# Greasy Patches Among Acids: Designing a Minibinder for a Copper-Binding Protein

How does a small protein hold a surface that is greasy in one place and negatively charged in the next? Oily side chains suit the first, positive ones the second, and both must fit on the same few helices. That is the problem posed by our target, a copper-binding protein from Parvibaculum.

No experiment stands behind what follows: the structures, and every effect on binding, are computed by a model.

Target sequence: MKMRFAALLTASLALATSSAFASDMDDGHNHAAAYGEPGDAKKADRTVTIEATEIAFNVKELTFRKGETVRFVFVNKGEQPHEFMIADAAELADHRQMMQQMAGMSMESMGHKSPNAISTEPGETKELVWTFTNAGEFQFACNYPGHAEVGMEGKIVVK

Starting minibinder, 63 residues: NFQELLIKAAKLLIKVGKSNYEEVEKEYKELMKEVESMPDSEKSRYMLRLIKLIKRKIKKKAQ

Predicted structure:
């Protein structure tokens, strides 16, 4: 019984801290987002590689099934930081405006953590595991200032 | 305004990879002139960092 208790406690604390922060925004932590929720990597139905080059993704549209768990592998092949964020149009627009207002401040301020997003420096590869709980039309984008506006975005269709 | 300059810089970064360097050099100089006319601020410093990146990429393409 050498290490079992420490591992379990670590996982529980991470979830609790995320919930407490969300409640201050009057967003309601009891709302599941329409575009889905974090997935279990052990239950991923497929792996999708997303590549960022200089201000572009390698894909413009992705199609999934309702209930599908996808492991996204995000590879930054460009010379700028890039983001892969899954949301609806309204949330992407709000996040994009916030990052624009933070432009010129420290880069640490722009790279805040969200469960539905991956931020990468040049040459990094990161993963996002996501479950698409509802059918609908959603989006993905890079919200670094100016990037989505010039086409660094795409559609997600969940059937 | 700042959003317009961000979009111009992003479009120019895309063009460096696809266009000849003479066309890109002209657009770079025009953008630099607009950025230099900005009041000194966090936003103008952000634009200057983008300008440095664009210049570096143009130099690579010319080699």
């Amino acid at each position: 019984m050498k290490m079992r208790f420490a591992a379990l406690l670590t996982a529980s604390l991470a979830l609790a801290t995320s919930s407490a922060f969300a409640s201050d925004m009057d967003d309601g932590h009891n709302h599941a987002a329409a575009y889905g929720e974090p997935g279990d990597a052990k239950k991923a139905d497929r792996t999708v590689t997303i590549e960022a080059t200089e201000i572009a993704f390698n894909v413009k549209e992705l199609t999934f099934r309702k209930g599908e768990t996808v492991r996204f592998v995000f590879v930054n092949k460009g010379e700028q930081p890039h983001e892969f964020m899954i949301a609806d149009a309204a949330e992407l627009a709000d996040h994009r405006q916030m990052m624009q207002q933070m432009a010129g401040m420290s880069m640490e301020s722009m790279g805040h953590k969200s469960p539905n997003a991956i931020s990468t420096e040049p040459g990094e590869t990161k993963e996002l595991v996501w479950t698409f709980t509802n059918a609908g039309e959603f989006q993905f984008a890079c919200n670094y200032p100016g990037h989505a506006e010039v086409g660094m975005e795409g559609k997600i269709v969940v059937k | 305004n700042f959003q317009e300059l961000l979009i111009k810089a992003a479009k120019l970064l895309i063009k460096v990879g696809k266009s000849n360097y003479e066309e890109v050099e002209k657009e770079y100089k025009e953008l630099m002139k607009e950025v230099e006319s900005m009041p000194d601020s966090e936003k103008s410093r952000y634009m200057l960092r983008l300008i440095k990146l664009i210049k570096r990429k143009i130099k690579k393409k010319a080699q």

On the target, the site is mostly loops. Ile55, Pro81, Ala103, Pro145 and Val150 offer nonpolar surface; Glu54, Glu79, Glu121 and Glu149 supply negative charge. In the starting model, binder helix 1 lays Phe2, Leu6, Ala10, Leu13 and Ile14 along the nonpolar parts. Helix 3 brings Tyr46 to Ala103, Gly104 and Pro145, and Lys57 to the acids. Each mutant below is compared with the parent sequence, the best design at that point.

## I14L/L53E

Binder Ile14, on helix 1, rests against target Ile55 and Val150; Leu53, on helix 3, lies against Gln80. What if Ile14 becomes leucine and Leu53 becomes glutamate?

The double mutant is predicted to diminish binding severely, so the parent sequence stays. Leu14 keeps both of its neighbors, and Glu53 even gains a hydrogen bond to Gln80. The likelier trouble is a new negative charge on a helix that faces Glu54 and Glu79, though the pair cannot be separated.

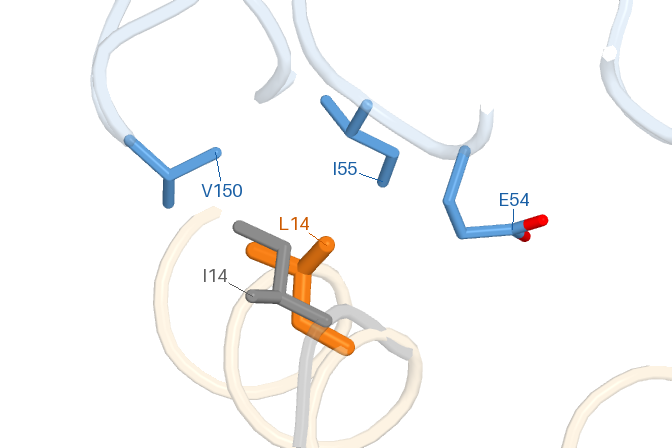
Close-up of I14L near target Glu54, Ile55 and Val150, with the old side chain in gray, the new one in orange and target residues in blue. These views use one predicted model apiece and draw its polar contacts as dashes; only those that persist from model to model count as bonds in the text.

## E42L

Glu42 sits in the binder loop before helix 3, against target Gly104. Does a greasy leucine serve better there?

The mutation is expected to hurt binding, and glutamate remains. Leu42 hardly reaches Gly104, and Tyr46 loses Ala103 and Gly104. At the other end, Phe2 picks up Gly104 and Gln3 takes over Gln100 from Leu6. Leucine gives up a charge and gains no contact of its own, which may be part of the cost.

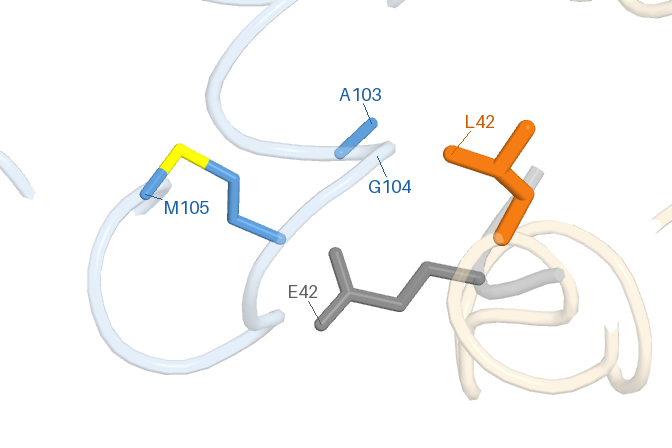
Close-up of E42L near target Ala103, Gly104 and Met105.

## D40E

Asp40, in the same loop, has no steady contact with the target. Glutamate has the same charge and is one carbon longer. Can so small a mutation matter?

It is predicted to diminish binding, and Asp40 stays. Glu40 touches nothing on the target either. Around it, Ser44 gains a hydrogen bond to the backbone of Ala103, while Glu42 and Tyr46 both let go of Gly104. These mixed shifts do not explain the result.

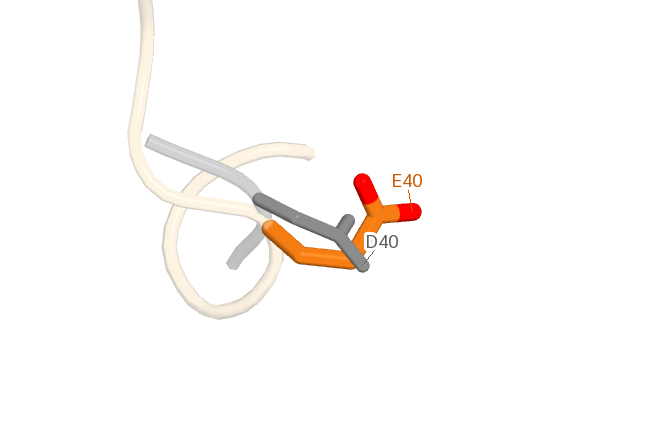
Close-up of D40E, where no target residue is close enough to be drawn.

## E42A/K57Y

Two mutations now: Glu42, against Gly104, becomes alanine, and Lys57 on helix 3, which forms salt bridges with target Glu54 and Glu79, becomes tyrosine. Can an aromatic ring stand in for a positive charge?

The model expects this mutant to hurt binding, and neither mutation is kept. Tyr57 still lies against both glutamates and hydrogen-bonds to Glu54, while Ala42 touches Gly104 and Met105. What tyrosine cannot supply is the charge, a probable loss beside two acids, although Ala42 may share the blame.

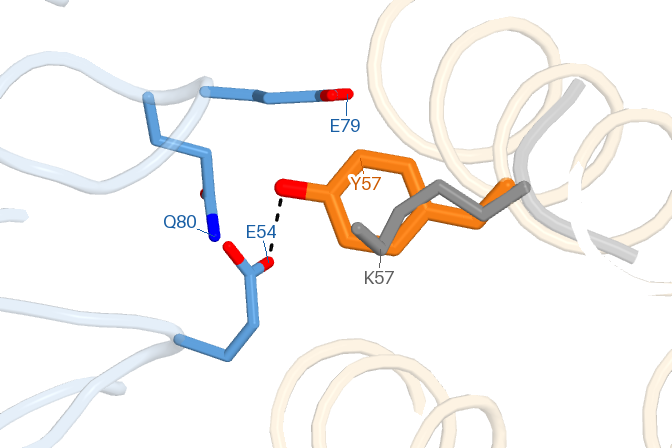
Close-up of K57Y near target Glu54, Glu79 and Gln80.

## E42Q/R45D

Suppose Glu42 keeps its shape but loses its charge, as glutamine, while Arg45, at the start of helix 3 and without a steady target contact, becomes aspartate. What follows?

Binding is predicted to diminish, and the parent sequence is unchanged. The whole binder shifts: Gln42 has no steady contact, Asp45 only grazes Met107, and Tyr46 loses Gly104. Swapping a positive charge for a negative one opposite an acidic target is a plausible cost, but the glutamine came along with it.

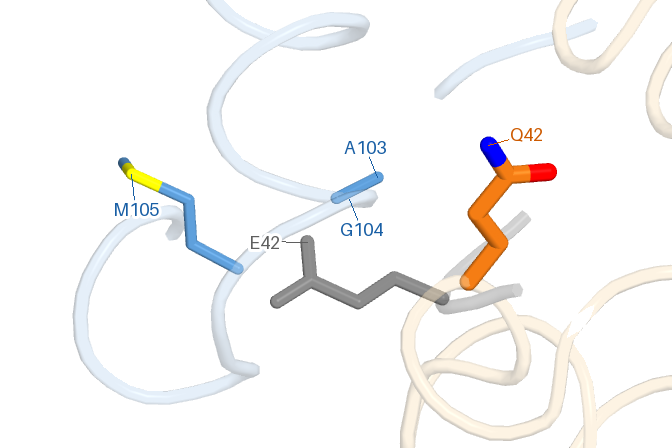
Close-up of E42Q near target Ala103, Gly104 and Met105.

## E42R/L53H

What if position 42 reverses its charge to arginine, while Leu53, against Gln80, becomes histidine?

No real change is expected, and without a gain the parent sequence stands. Arg42 spreads over Ala103, Gly104 and Met105; His53 touches Glu79 and Gln80 and hydrogen-bonds to Gln80. Against that, Lys57 loses its salt bridge with Glu54. Perhaps gains and losses cancel. Unlike the glutamate tried earlier at position 53, histidine brings no negative charge.

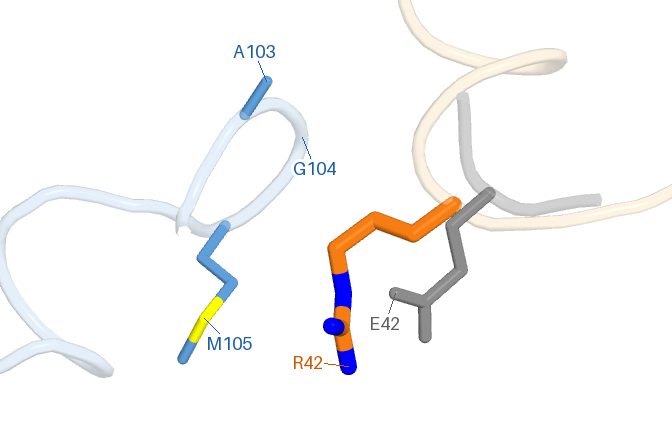
Close-up of E42R near target Ala103, Gly104 and Met105.

## Q3T/E42W

Gln3, near the start of helix 1, makes slight contact with target Gln100 and Glu149, and Glu42 rests on Gly104. How does the site take a shorter threonine at 3 and a bulky tryptophan at 42?

This mutant is predicted to diminish binding drastically, and both mutations are dropped. The model cannot settle on a placement it trusts, so there are no new contacts to read. Tryptophan is far larger than glutamate, and crowding in the loop is one possible cause; the threonine cannot be cleared.

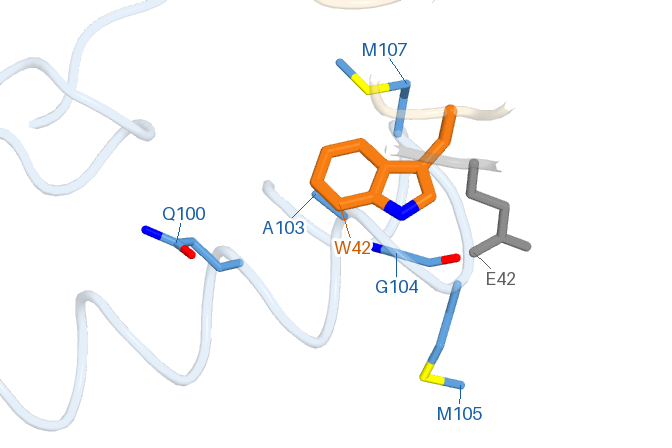
Close-up of E42W near target Gln100, Ala103, Gly104, Met105 and Met107.

## L6M/M47S

Leu6, on helix 1, touches Gln100 and Pro145; Met47, on helix 3, has no steady contact with the target. What do methionine at 6 and serine at 47 do together?

They are predicted to boost binding, and both are carried forward in a new parent sequence. The binder shifts. Met6 stays on Pro145, where Phe2 joins it; Gln3 covers Gln100, and Ser44 hydrogen-bonds to the backbone of Ala103. Some contacts go, among them those of Glu42 and Tyr46 with Gly104. Methionine's flexible chain may help the new fit, but the credit cannot be divided between the two.

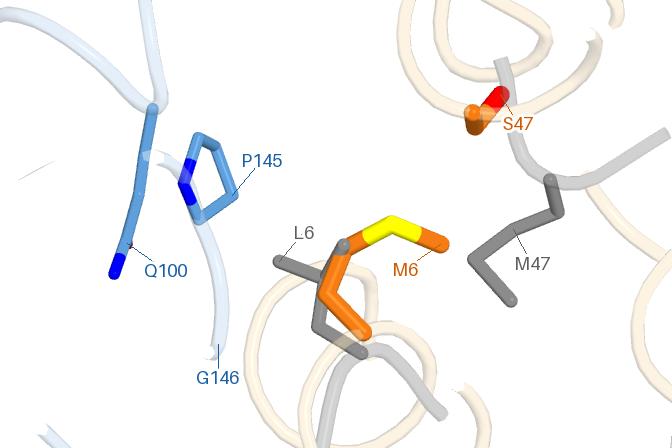
Close-up of L6M and M47S near target Gln100, Pro145 and Gly146.

## Q3R/L50P

Gln3 now lies against Gln100, close to the acid Glu149, and Leu50 on helix 3 covers Gln80. What if arginine enters at 3 and proline at 50?

The pair is expected to hurt binding, so neither is kept. Arg3 does what its charge suggests, holding Gln100 and forming a salt bridge with Glu149. Pro50, however, scarcely meets Gln80, and Tyr46 loses Tyr144 and its hydrogen bond to the backbone of Pro145. Proline fits poorly inside a helix, a likely source of the damage.

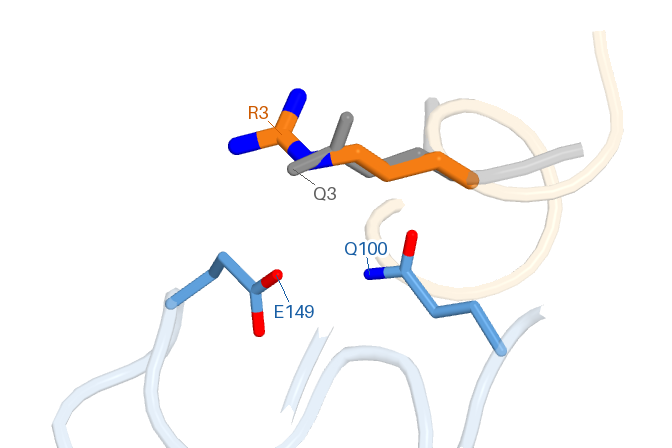
Close-up of Q3R near target Gln100 and Glu149.

## S44T/L50P

Ser44, in the loop leading into helix 3, touches Ala103 and hydrogen-bonds to its backbone. What does threonine, one methyl group larger, do there when Leu50 again becomes proline?

This combination, too, is predicted to diminish binding, and the parent sequence holds. Thr44 ends up with no steady contact, Pro50 barely meets Gln80, and Tyr46 leaves both Tyr144 and Pro145. The disturbed helix may be what pulls the loop away, but this mutant alone cannot show that.

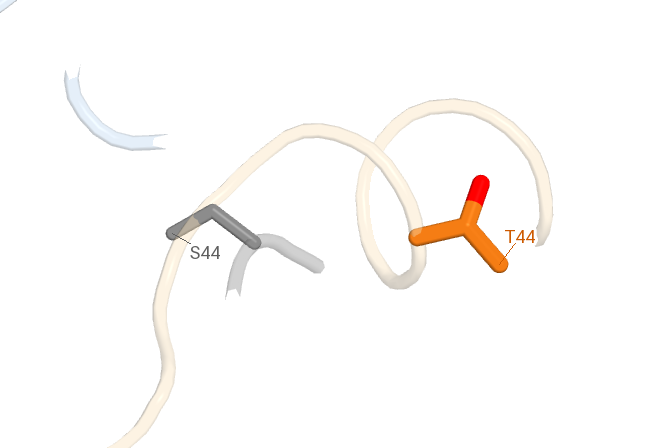
Close-up of S44T, with the old binder laid onto the new pose and no target residue close enough to be drawn.

## L50P

So what does proline at 50 do by itself, in place of the leucine that covers Gln80?

It is expected to hurt binding badly, and Leu50 stays. Even with Ser44 untouched, the hydrogen bond to the backbone of Ala103 disappears, and Tyr46 again loses Tyr144 and its bond to the backbone of Pro145. Here the proline stands alone, and the probable reason is its poor fit within a helix.

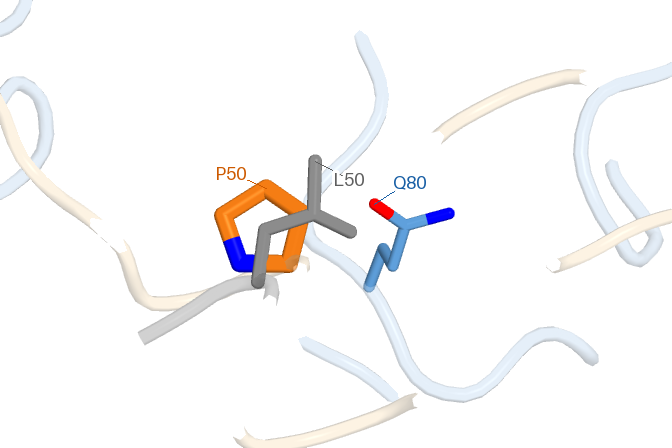
Close-up of L50P near target Gln80, with the old binder laid onto the new pose.

## Q3R/S44T

Now leave Leu50 alone. Gln3 lies on Gln100, and Ser44 holds Ala103. What do arginine at 3 and threonine at 44 do as a pair?

The model predicts a boost to binding, and both mutations join the parent sequence. Arg3 keeps Gln100 and adds a salt bridge with Glu149. Thr44 keeps the hydrogen bond to the backbone of Ala103 and extends to Gly104 and Ser106. Opposite charges at position 3 and a little more bulk at 44 both look favorable, though neither is tested alone.

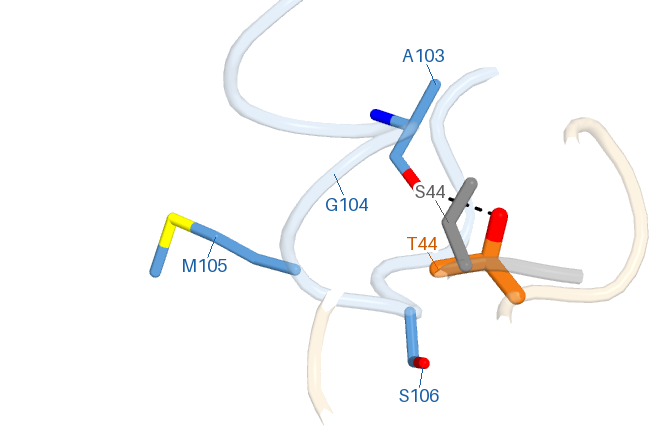
Close-up of S44T near target Ala103, Gly104, Met105 and Ser106.

## A10N/Y46W

Ala10, in helix 1, fits against Gly146 and Val150. Tyr46, in helix 3, touches Pro81, Ala103, Tyr144 and Pro145, with hydrogen bonds to His147 and to the backbone of Pro145. Can asparagine replace the first and tryptophan the second?

Binding is predicted to diminish greatly, and both original residues remain. No trustworthy placement emerges, so the contacts cannot say why. Asparagine is larger and more polar than alanine, and tryptophan is bulkier than tyrosine; either could be at fault.

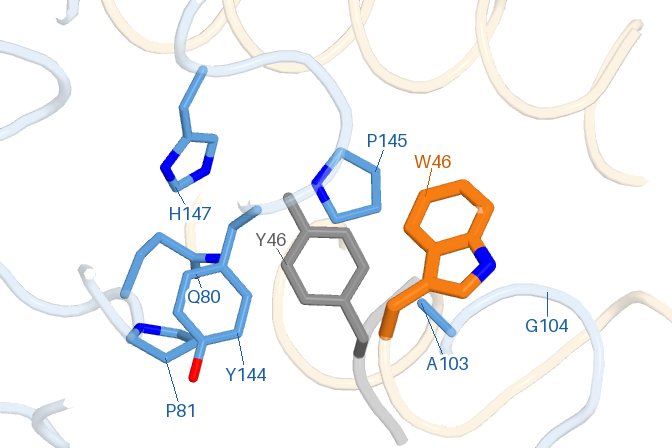
Close-up of Y46W, laid onto the earlier design's pose, near target Gln80, Pro81, Ala103, Gly104, Tyr144, Pro145 and His147.

## I14L/Y46F

Phenylalanine is tyrosine without its hydroxyl. What if Tyr46, with the same contacts as before, loses that group while Ile14, against Ile55 and Val150, becomes leucine?

The mutant is expected to hurt binding by a wide margin, and the parent sequence stays. Once more the model finds no placement it can stand behind. Phenylalanine keeps the ring but cannot make tyrosine's hydroxyl hydrogen bonds, a reasonable suspect, with the leucine as a possible accomplice.

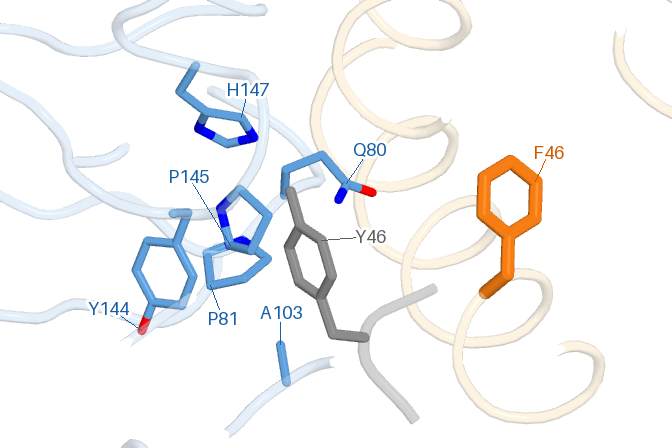
Close-up of Y46F, laid onto the earlier design's pose, near target Gln80, Pro81, Ala103, Tyr144, Pro145 and His147.

## G17D

Gly17 lies toward the end of helix 1 and has no steady contact with the target. Can aspartate there make any difference?

It is predicted to boost binding, and Asp17 is carried forward. Yet it touches nothing on the target, and Lys57 even loses its salt bridge with Glu79. The contacts offer no explanation. Glycine is unusually flexible, so a steadier helix is one possibility, no more than an inference.

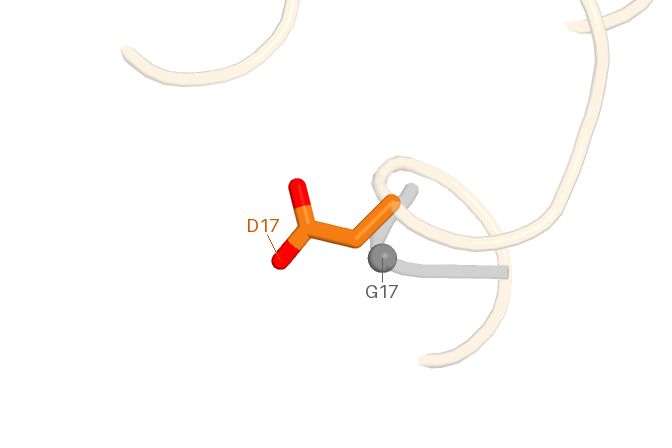
Close-up of G17D, where no target residue is close enough to be drawn.

## R3Y/E42P

Arg3 holds Gln100 and pairs with Glu149, while Glu42 just grazes Ala103. What if tyrosine takes position 3 and proline position 42?

The mutant is expected to hurt binding, and both mutations are set aside. Tyr3 still covers Gln100 and Glu149 but has no positive charge to offer the acid, a plausible loss. Pro42 grazes Ala103 as before; nearby, Thr44 leaves Ala103 and Arg45 loses a salt bridge with Glu121. Either mutation could contribute.

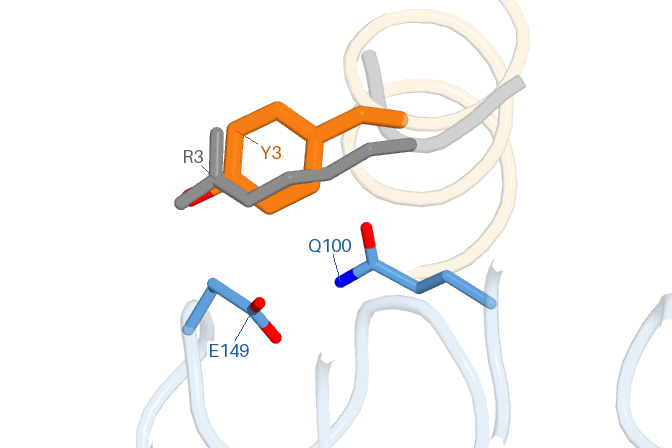
Close-up of R3Y near target Gln100 and Glu149.

## A10K

Ala10 now sits against Val150. With so many acids on this target, does a lysine at 10 find a use?

Binding is predicted to diminish heavily, and alanine stays. The model reaches no dependable placement, so no new contacts can be described. Lysine is long and charged where a small nonpolar residue had met a nonpolar valine, and that mismatch is the probable reason.

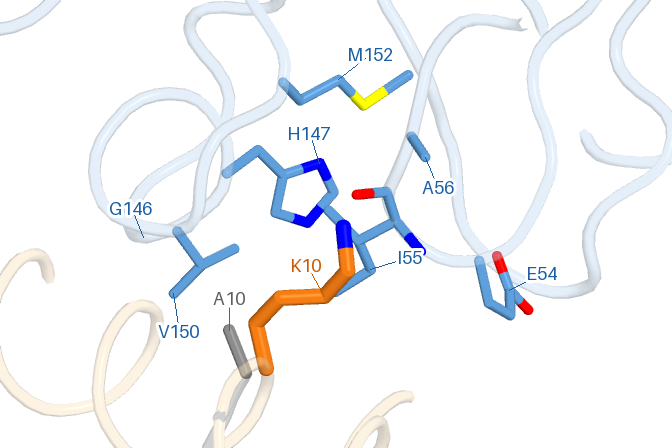
Close-up of A10K, laid onto the earlier design's pose, near target Glu54, Ile55, Ala56, Gly146, His147, Val150 and Met152.

## A10E/R49Q

What about the opposite charge at 10, glutamate against Val150, together with glutamine for Arg49, the helix 3 residue that touches Pro81 and forms a salt bridge with Glu121?

The pair is expected to hurt binding severely, and the parent sequence is kept. Again no believable placement appears. Glutamate is also larger and more polar than alanine, and glutamine cannot replace arginine's charge opposite Glu121. Both are likely burdens, in unknown proportion.

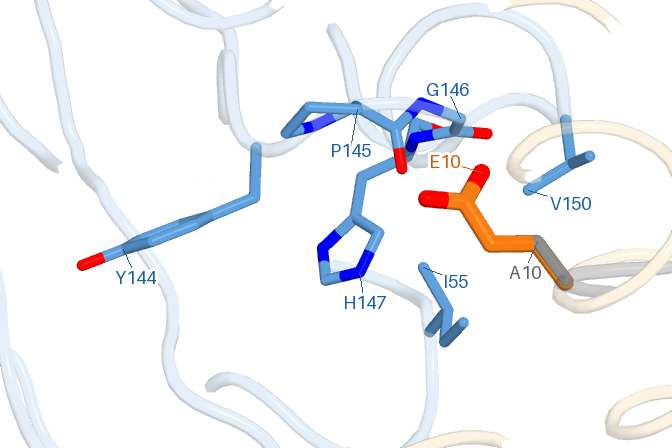
Close-up of A10E, laid onto the earlier design's pose, near target Ile55, Tyr144, Pro145, Gly146, His147 and Val150.

## Y46H

Tyr46 touches Pro81, Gly104, Tyr144 and Pro145, and hydrogen-bonds to His147 and to the backbone of Pro145. Histidine is also aromatic and polar, but smaller. Is that enough?

The mutation is predicted to diminish binding, and tyrosine remains. His46 keeps Gly104, Tyr144 and Pro145 but loses Pro81 and both hydrogen bonds. The smaller ring probably cannot cover everything tyrosine does.

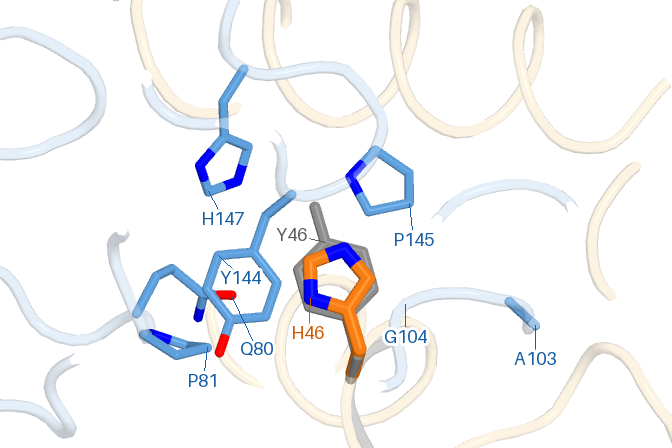
Close-up of Y46H near target Gln80, Pro81, Ala103, Gly104, Tyr144, Pro145 and His147.

## The Design That Stands

The best design overall is the parent sequence that includes G17D. It differs from the start by Q3R, L6M, G17D, S44T and M47S, and it is predicted to bind far better than the starting design.

Final sequence: NFRELMIKAAKLLIKVDKSNYEEVEKEYKELMKEVESMPDSEKTRYSLRLIKLIKRKIKKKAQ

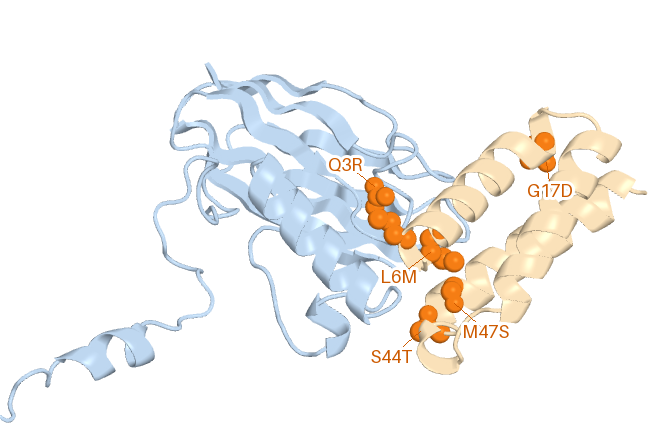
The whole final complex, with the target in pale blue, the binder in pale orange and the side chains that differ from the start as orange spheres.

## What This Target Wants from a Binder

What do the predictions favor? Along helix 1, a nonpolar face: Phe2 and Met6 against Pro145, and Leu13 and Ile14 against Ile55, with Ile14 also reaching Val150. Position 10 calls for something small. Lysine alone there is predicted to be very costly, and the mutants carrying asparagine or glutamate fare as badly, though each has a second mutation.

Position 46 favors tyrosine, which combines a broad ring with hydrogen bonds. Histidine alone is predicted to be worse; tryptophan and phenylalanine appear only in pairs that do much worse. Position 50 wants a residue at ease in a helix, such as leucine, and proline is the clearest thing to avoid. At 44, threonine looks good against Ala103, though its gain is shared with Arg3.

Near the acids, positive charge is the sensible choice: Arg3 for Glu149, Arg45 and Arg49 for Glu121, and Arg56 for Glu79. Losing such a charge goes with weaker predicted binding at 3, 45, 49 and 57, always alongside another mutation. No single pair is sacred, since Lys57 loses its salt bridges in mutants that improve. At 53, leucine or histidine seems acceptable, while glutamate is suspect.

The loop deserves caution. No replacement at 42 is predicted to help, and arginine, paired with L53H, merely breaks even. D40E and G17D, which never touch the target, still shift the prediction, a reminder that contacts tell only part of the story.